# Substitutions in an antibody Fv against ribonuclease P protein

The target was the ribonuclease P protein component from Bacillota.

Target sequence: MNKDQTLRNNKEFRYVYDKGKSFANKYIVMFFIKNELGFNRVGFSTTKKLGNSVVRNKFKRRMKESYRLNKDKFKQGYDIVFLSRPSAKDIDYKSIESAILHLGKISKLLIKG

Starting Fv, with each chain numbered sequentially: VH: QVQLQESGPGLVKPSETLSLTCTVSGFSVEFSNWHWVRQAPGKGLEWLGVIRADGLTDYNTPFTSRLTISVDTSKNQFSLKLSSVTAADTAVYYCARLGVNYSLHWGQGTLVTVSS VL: EIVLTQSPDFQSVTPKEKVTITCRASQSVKKDLHWYQQKPDQSPKLLIKHASTLVSGIPSRFSGSGSGTDFTLTINSLEAEDAATYYCQQSYGLSTTFGQGTKLEIK

The predicted pose of the binder on its target:
Amino acid sequence: MNKDQTLRNNKEFRYVYDKGKSFANKYIVMFFIKNELGFNRVGFSTTKKLGNSVVRNKFKRRMKESYRLNKDKFKQGYDIVFLSRPSAKDIDYKSIESAILHLGKISKLLIKG
Amino acid sequence: QVQLQESGPGLVKPSETLSLTCTVSGFSVEFSNWHWVRQAPGKGLEWLGVIRADGLTDYNTPFTSRLTISVDTSKNQFSLKLSSVTAADTAVYYCARLGVNYSLHWGQGTLVTVSS
Amino acid sequence: EIVLTQSPDFQSVTPKEKVTITCRASQSVKKDLHWYQQKPDQSPKLLIKHASTLVSGIPSRFSGSGSGTDFTLTINSLEAEDAATYYCQQSYGLSTTFGQGTKLEIK
């Protein structure tokens, strides 16, 4: 993903958390709000209860890769944050990808209706 | 319906730690930012800080060395600790969800008096 | 830090008159400026969000305008129940901040 397609600073994350809608499954919470850019910007975060910094960074990378491989399935024009939940500790990559796609479905952010 | 309720001691001695808890009902603390705001008697609203949905905190500059905000997801609560209090910290303390697009919620407020 | 300065600090107003309260930000907050009403012993109540959007359930005599650094809250035809303190709040910066407040009394 390009740097322009990522949320990077504290203000951007806080805005999405304050102003956006949220949807959750067992493993991941998704926050999103419409932007005016015509493309998505996506941020990835983990709760400290998920584990140490090695565990959290690995989980963050897996969420990012899962979104990157599936981004064409998502509607455009949104700022999105994916946040891991504590119960996501030790789940595998396929479970992370399934959780992200499920959030896209229940939030109606997937292109297919 | 989302509701916020502050709880904690109403009287704290100078130099001690002020500790308050906000109990959230009708909504999970995991799904929002949560704020603390105070109001000294006869004064305006002063934002203290926020804990983000991801557990990161941002504090108003004068409070960075004394303030800790934390969350307990098992009790659906978030908390404030303010160390080394003085009489200037006497105020009504509010917990709040300040998401103006979808919901804005304030607690009832609790007066904390700092007195020797 | 973004400082919000309200004017006036205090105003005593006759019922049915128009009231204007201003809020000036030390730097642009775009439209991320909100207005609250607070009555004694009550929590703040949101009146106007995003500079000009009236919150559901708030009387239409309240309106807001502005963007960037200069914002105005207007009460057309003041009623006795509008005696309160009014605050602007910005949600644009890294820290949210409030104006110092404007107290309205009824003559």

All structures and binding changes were computational predictions, not measurements.

1. The light Gly93Ile variant, modelled in complex with the target, was seemingly a far weaker binder than the starting design, which remained the baseline. This CDR-L3 glycine had hydrogen-bonded to target Arg14 through its backbone. With isoleucine, the complex could not be placed reliably, so there were no new contacts to interpret. A branched side chain may have crowded the loop or disfavored a shape that glycine adopts easily.

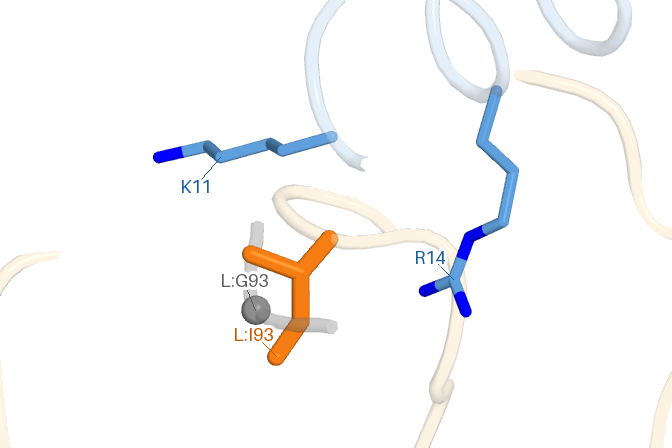
Light Gly93Ile laid onto the earlier design's pose near target Lys11 and Arg14, with the old residue gray, the new one orange and target residues blue. Each close-up shows one of several predicted models, with close polar atoms joined by dashes; some don't hold up in repeat predictions, and the text doesn't count them.

2. Heavy Val50Thr, in CDR-H2, was set against the baseline, and its predicted binding was about the same. Valine had only grazed target Arg14, and the similarly sized but polar threonine made no lasting contact. Light Leu94 gained packing against target Asn10 without evident benefit, and the substitution was not kept.

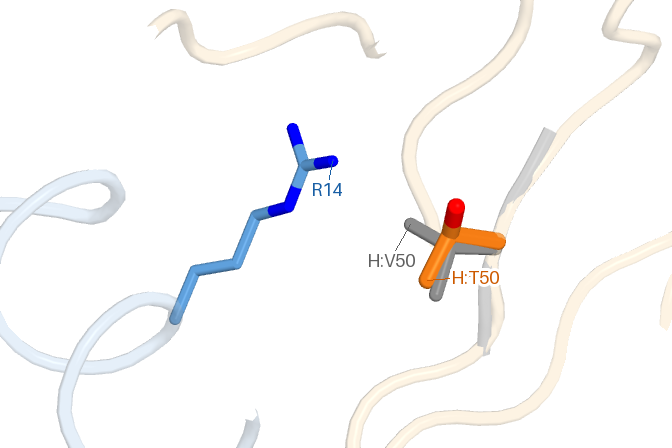
Heavy Val50Thr beside target Arg14.

3. Predicted affinity after light Tyr92Gln stood far below that of the baseline. This CDR-L3 tyrosine had rested against target Lys11 and hydrogen-bonded to it through both backbone and side chain. The candidate gave no dependable binding geometry and was dropped. Glutamine can form hydrogen bonds, but in this design it may have been a poor replacement for an aromatic surface lying along the lysine.

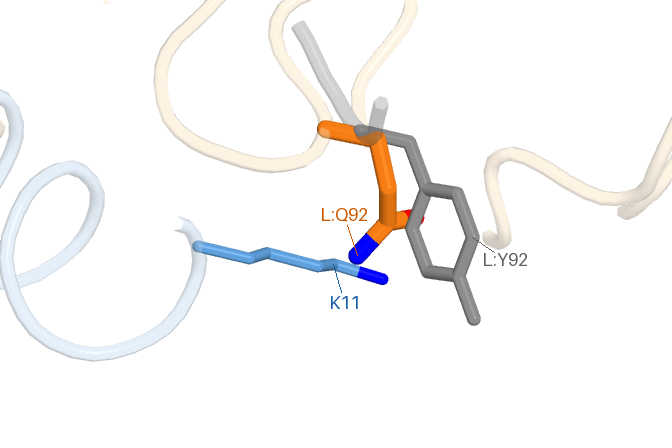
Light Tyr92Gln laid onto the earlier design's pose, with target Lys11.

4. Heavy Asp54Ser, in CDR-H2, appeared in the model to make the Fv a less potent binder than the baseline. Serine preserved the packing against target Tyr17 and Leu83 but lost aspartate's hydrogen bonds to target Tyr17 and Ser45, perhaps for lack of reach. The binder also shifted: heavy Arg52 left target Asn10 for a salt bridge with Asp18, close to the like-charged Arg14, while heavy Asn33 lost its bond to the target Arg14 backbone. Aspartate was retained.

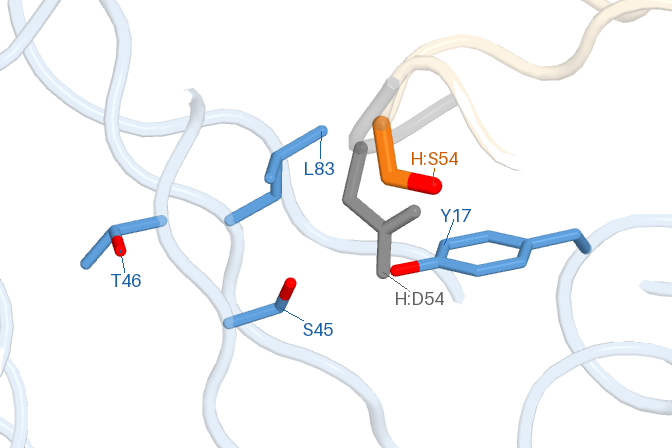
Heavy Asp54Ser among target Tyr17, Ser45, Thr46 and Leu83.

5. With heavy Gly99Arg, in CDR-H3, predicted binding suffered badly. Glycine had made only glancing contact with target Asp18. Although an arginine might in principle pair with that acid, no reliable complex emerged, and the candidate was discarded. A long, positive side chain may have been hard to accommodate so near target Lys19.

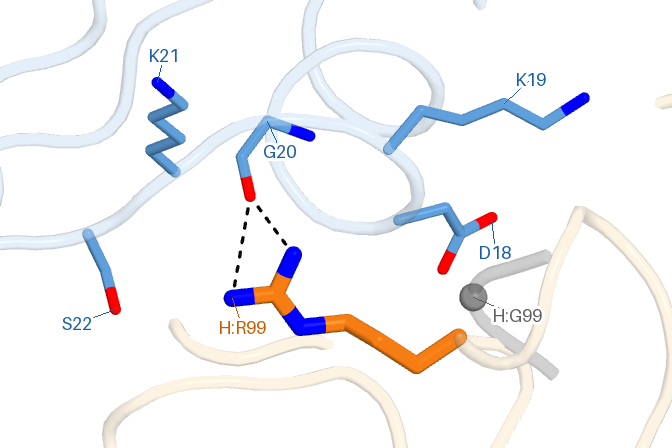
Heavy Gly99Arg with target Asp18, Lys19, Gly20, Lys21 and Ser22.

6. Modelled with the target, the heavy Asn33Tyr candidate seemed a much weaker binder than the baseline. This CDR-H1 asparagine had packed against target Tyr17 and Asp18 and hydrogen-bonded to Asp18 and the Arg14 backbone. The tyrosine version could not be positioned with confidence and was dropped. Its ring was probably too large for this closely surrounded polar site.

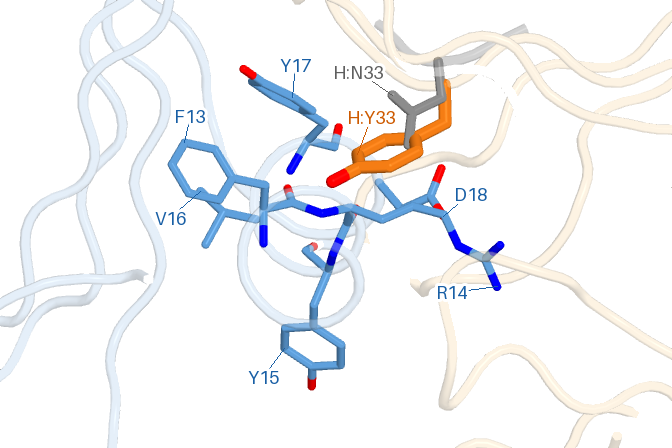
Heavy Asn33Tyr laid onto the earlier design's pose, with target residues Phe13 through Asp18.

7. When light Gly93Glu was compared with the baseline, its computed binding was far inferior. Glycine's backbone bond to target Arg14 gave way to an uncertain pose, and the baseline stood. A charge complementary to the arginine did no better than isoleucine had, suggesting that space or backbone shape mattered more here than charge.

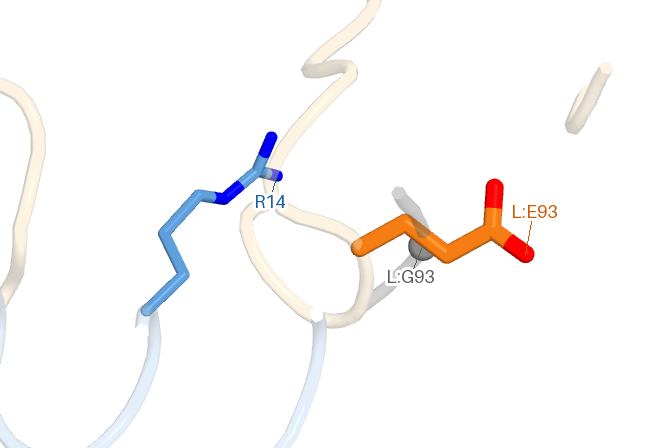
Light Gly93Glu laid onto the earlier design's pose, next to target Arg14.

8. After heavy Phe31Trp and heavy Tyr102Trp together, predicted affinity lay far below the baseline's. In CDR-H1, heavy Phe31 had packed against target Ala24 and Val29; in CDR-H3, heavy Tyr102 had covered target Lys19, Gly20 and Lys21. The double substitution yielded no trustworthy complex and was not kept. Either larger ring may have fitted poorly, but their effects could not be separated.

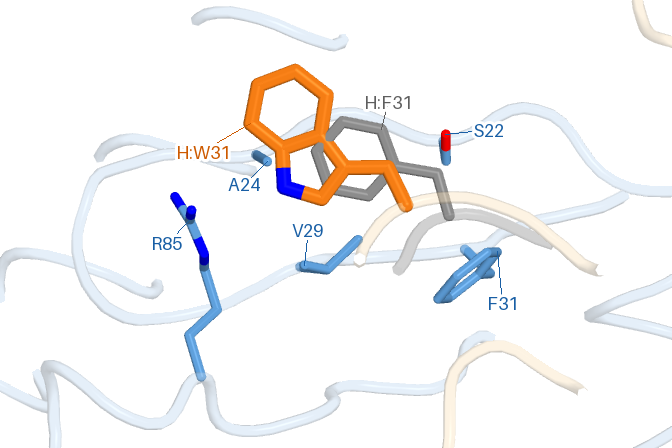
Heavy Phe31Trp with target Ser22, Ala24, Val29, Phe31 and Arg85.

9. Heavy Gly99Lys was predicted to leave the Fv far less potent at binding than the baseline. Where glycine had brushed target Asp18, lysine gave no convincing arrangement, and it was rejected. The agreement with arginine strengthened the inference that long, positively charged side chains did not suit this position.

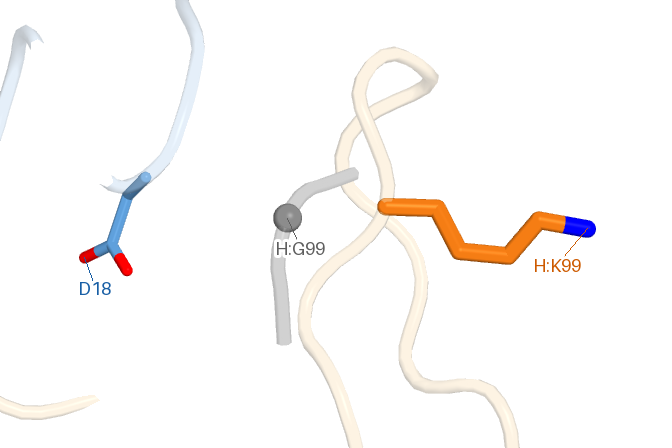
Heavy Gly99Lys beside target Asp18.

10. As for light Ser95Ala, in CDR-L3, modelled binding was essentially unaffected. Both residues only skimmed target Arg14, so the serine hydroxyl apparently contributed little. Heavy Asn33 lost its packing against target Asp18 at no clear cost. The baseline kept serine.

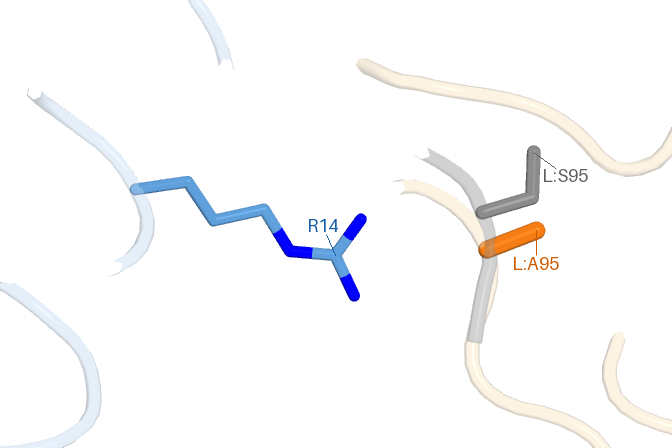
Light Ser95Ala beside target Arg14.

11. In the modelled complex, light Gly93Pro seemed a weaker binder than the baseline. The backbone hydrogen bond to target Arg14 disappeared, and proline made no consistent contact in its place. Proline restricts the backbone, and its result, alongside those of isoleucine and glutamate, suggested that the loop relied on glycine's small size or conformational freedom. Glycine stayed.

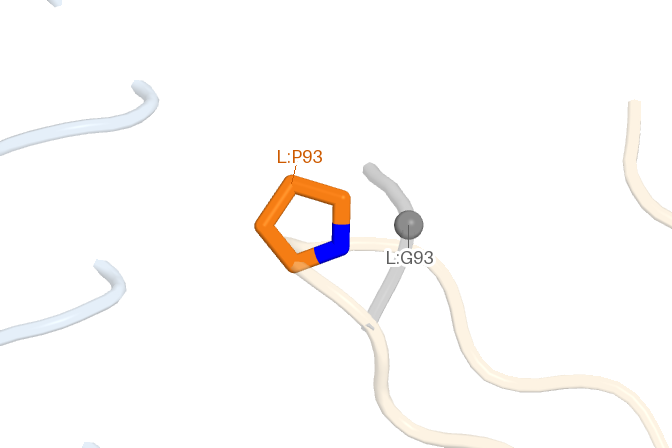
Light Gly93Pro, with the old binder laid onto the new pose and no target residue close enough to draw.

12. The candidate combining heavy Asn33Ser and heavy Ala53Pro was set against the baseline, and its predicted binding was far superior. Serine kept the hydrogen bond to target Asp18 but gave up asparagine's other contacts. Proline, in CDR-H2, packed against target Tyr17 and Phe31 as alanine had. Elsewhere, the heavy Phe31 backbone gained a bond to target Ser22, heavy Arg52 moved from target Asn10 to Arg14, and light Leu94 lost its backbone bond to that arginine. These contacts did not readily explain so large a gain. Proline may have steadied its loop, or serine relieved crowding, but neither was tested alone. Both entered the new baseline.

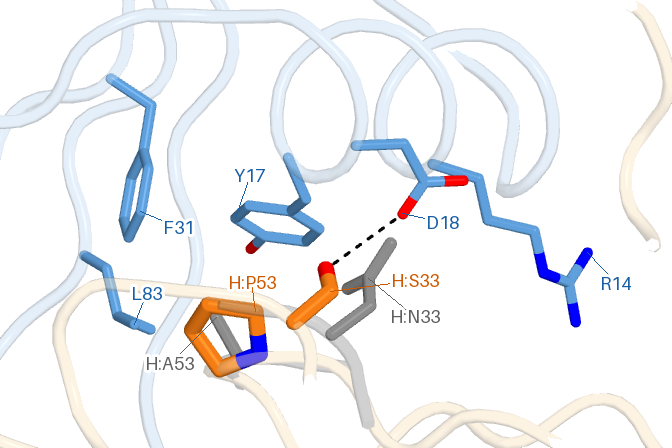
Heavy Ala53Pro and Asn33Ser with target Arg14, Tyr17, Asp18, Phe31 and Leu83.

13. Computed affinity after heavy Phe31Met stood above that of the baseline. Phenylalanine had lain against target Ala24, Val29 and Arg85, whereas methionine lay along target Ser22, Phe23 and Ala24, keeping the backbone bond to Ser22. Heavy Glu30 also gained packing against target Arg85, as did heavy Asn101 against target Lys19. A flexible hydrophobic chain may have followed this target strand better than a rigid ring. Methionine was carried forward.

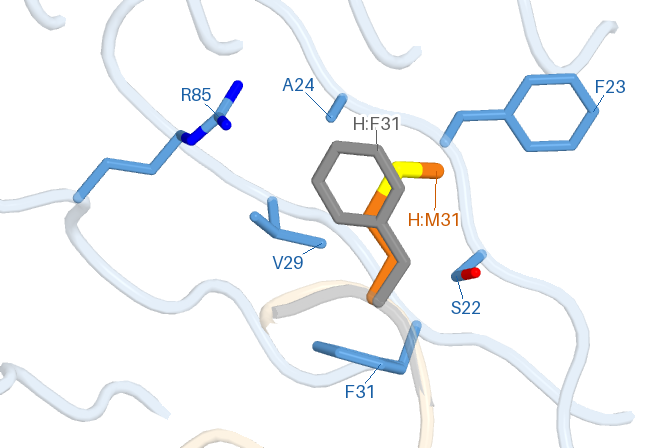
Heavy Phe31Met with target Ser22, Phe23, Ala24, Val29, Phe31 and Arg85.

14. Heavy Glu30Tyr with light Tyr92Trp left the Fv, by prediction, about as potent a binder as the baseline. In CDR-H1, tyrosine replaced the salt bridge to target Arg85 with a hydrogen bond and packed against target Val29 and Arg85. Light Tyr92 by now only grazed target Lys19, while tryptophan reached target Lys11. Among other changes, heavy Asp54 lost its bond to target Tyr17. Gains and losses may have cancelled, and neither substitution was kept.

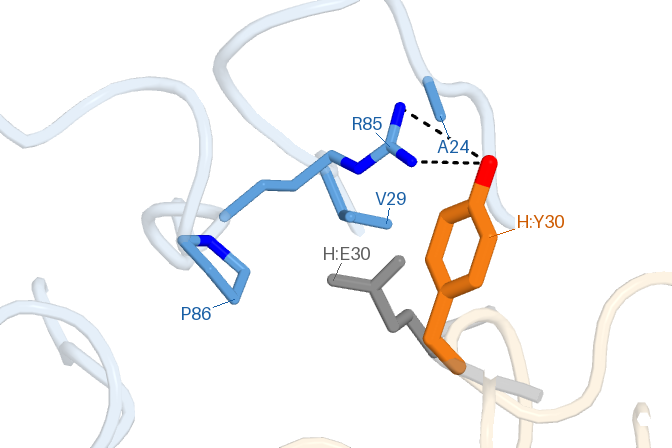
Heavy Glu30Tyr with target Ala24, Val29, Arg85 and Pro86.

15. With heavy Pro53Ala and heavy Leu56Ile, both in CDR-H2, predicted binding suffered greatly. Alanine still met target Tyr17 and Phe31, but isoleucine lost leucine's packing against target Asn10. Heavy Arg52 regained its bond to target Asn10 and stopped packing against Asp18. The result was consistent with proline shaping the loop, although the altered branching at heavy position 56 could equally have been responsible. The baseline was unchanged.

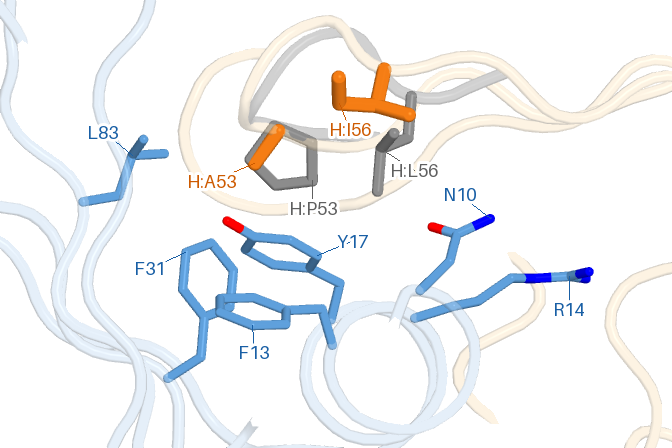
Heavy Pro53Ala and Leu56Ile with target Asn10, Phe13, Arg14, Tyr17, Phe31 and Leu83.

16. The heavy Glu30Asp candidate, modelled on the target, seemed no different from the baseline as a binder. The shorter acid kept the salt bridge to target Arg85 but no longer packed against it, and heavy Tyr102 lost its hydrogen bonds to target Ser22. Side-chain length apparently mattered little while a polar link to the arginine survived. Glutamate remained.

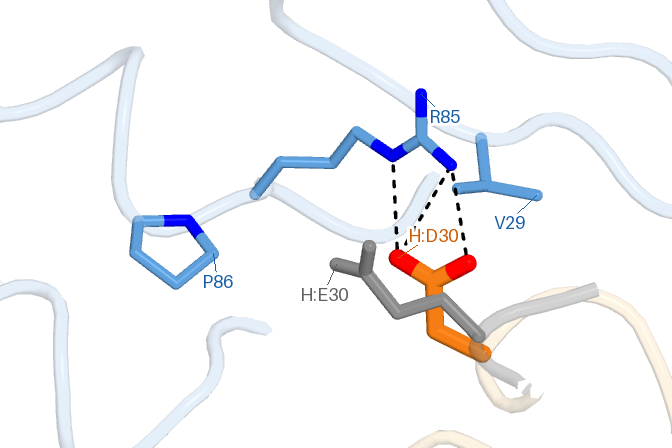
Heavy Glu30Asp with target Val29, Arg85 and Pro86.

17. Heavy Gly99Asn was weighed against the baseline, and its predicted binding was superior. Glycine had scarcely reached target Asp18, but asparagine hydrogen-bonded to the backbones of target Asp18 and Gly20 and packed against Lys19. Heavy Tyr102 traded its bonds to target Ser22 for packing against Gly20 and Lys21. A short, neutral amide seemed to suit this exposed backbone, though arginine and lysine had been tried on an earlier baseline and were not strictly comparable. The substitution was adopted.

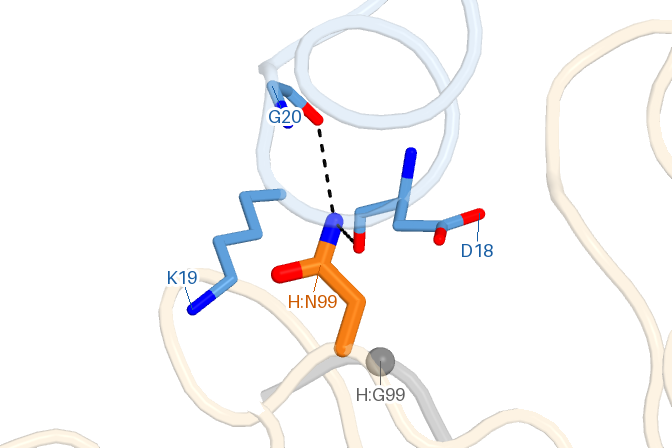
Heavy Gly99Asn with target Asp18, Lys19 and Gly20.

18. Expected affinity after heavy Tyr102Phe stood about level with that of the baseline. Tyrosine had packed against target Gly20 and Lys21, while phenylalanine kept only the Lys21 contact. The hydroxyl therefore seemed dispensable, but removing it brought no advantage, and tyrosine stayed.

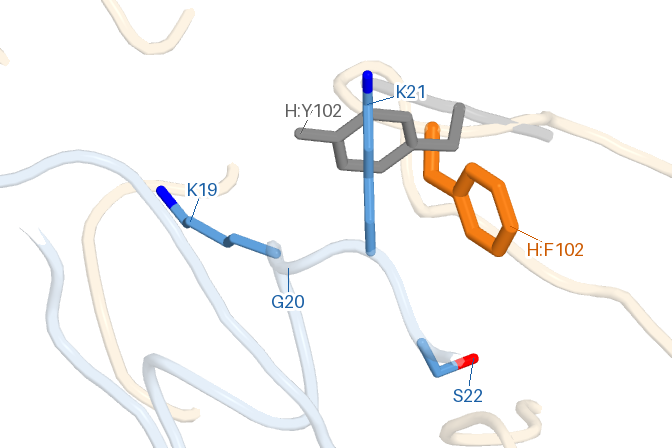
Heavy Tyr102Phe with target Lys19, Gly20, Lys21 and Ser22.

The best design overall was candidate 17, carrying heavy Phe31Met, Asn33Ser, Ala53Pro and Gly99Asn with an unchanged light chain. Its interface was modelled with confidence, and its predicted binding was far better than that of the starting design.

Final sequence: VH: QVQLQESGPGLVKPSETLSLTCTVSGFSVEMSSWHWVRQAPGKGLEWLGVIRPDGLTDYNTPFTSRLTISVDTSKNQFSLKLSSVTAADTAVYYCARLNVNYSLHWGQGTLVTVSS VL: EIVLTQSPDFQSVTPKEKVTITCRASQSVKKDLHWYQQKPDQSPKLLIKHASTLVSGIPSRFSGSGSGTDFTLTINSLEAEDAATYYCQQSYGLSTTFGQGTKLEIK

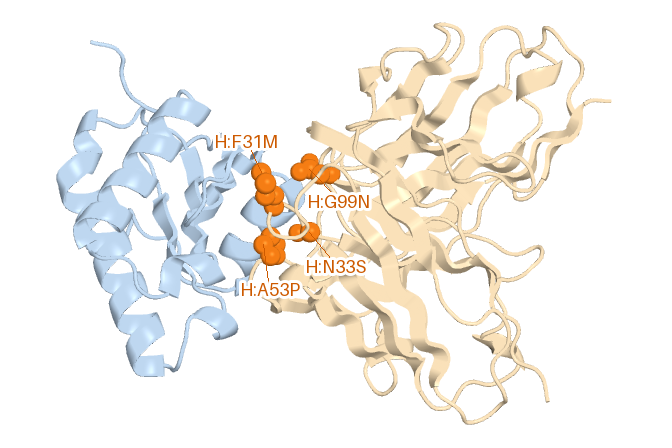
The whole final complex, with the target pale blue, the binder pale orange and the side chains that differ from the start as orange spheres.

The predictions favored a binder that fitted closely along the target from Arg14 to Ala24, mainly through the heavy chain. The preferred residues were a flexible hydrophobic methionine at heavy 31 against the target strand, a short neutral amide at heavy 99 bonding to the target backbone, and, as a pair, a small polar serine at heavy 33 beside target Asp18 with proline at heavy 53 against target Tyr17 and Phe31. Aspartate was favored over serine at heavy 54, where it bonded to target Tyr17. Heavy 30 accepted either acid opposite target Arg85, and heavy 102 either tyrosine or phenylalanine against target Lys21. Salt bridges from heavy Arg52, heavy Asp58 and light Asp32 to target Asp18, Arg14 and Lys19, respectively, were also part of the final interface, although no substitution tested them.

The predictions argued against replacing light Gly93, putting glutamine in place of the aromatic residue at light 92, and introducing a bulky ring at heavy 33 or a long positive side chain at heavy 99. They also disfavored paired tryptophans at heavy 31 and 102, and heavy Pro53Ala combined with Leu56Ile. Overall, they favored modest side chains that matched the target's surface and backbone over added bulk or charge.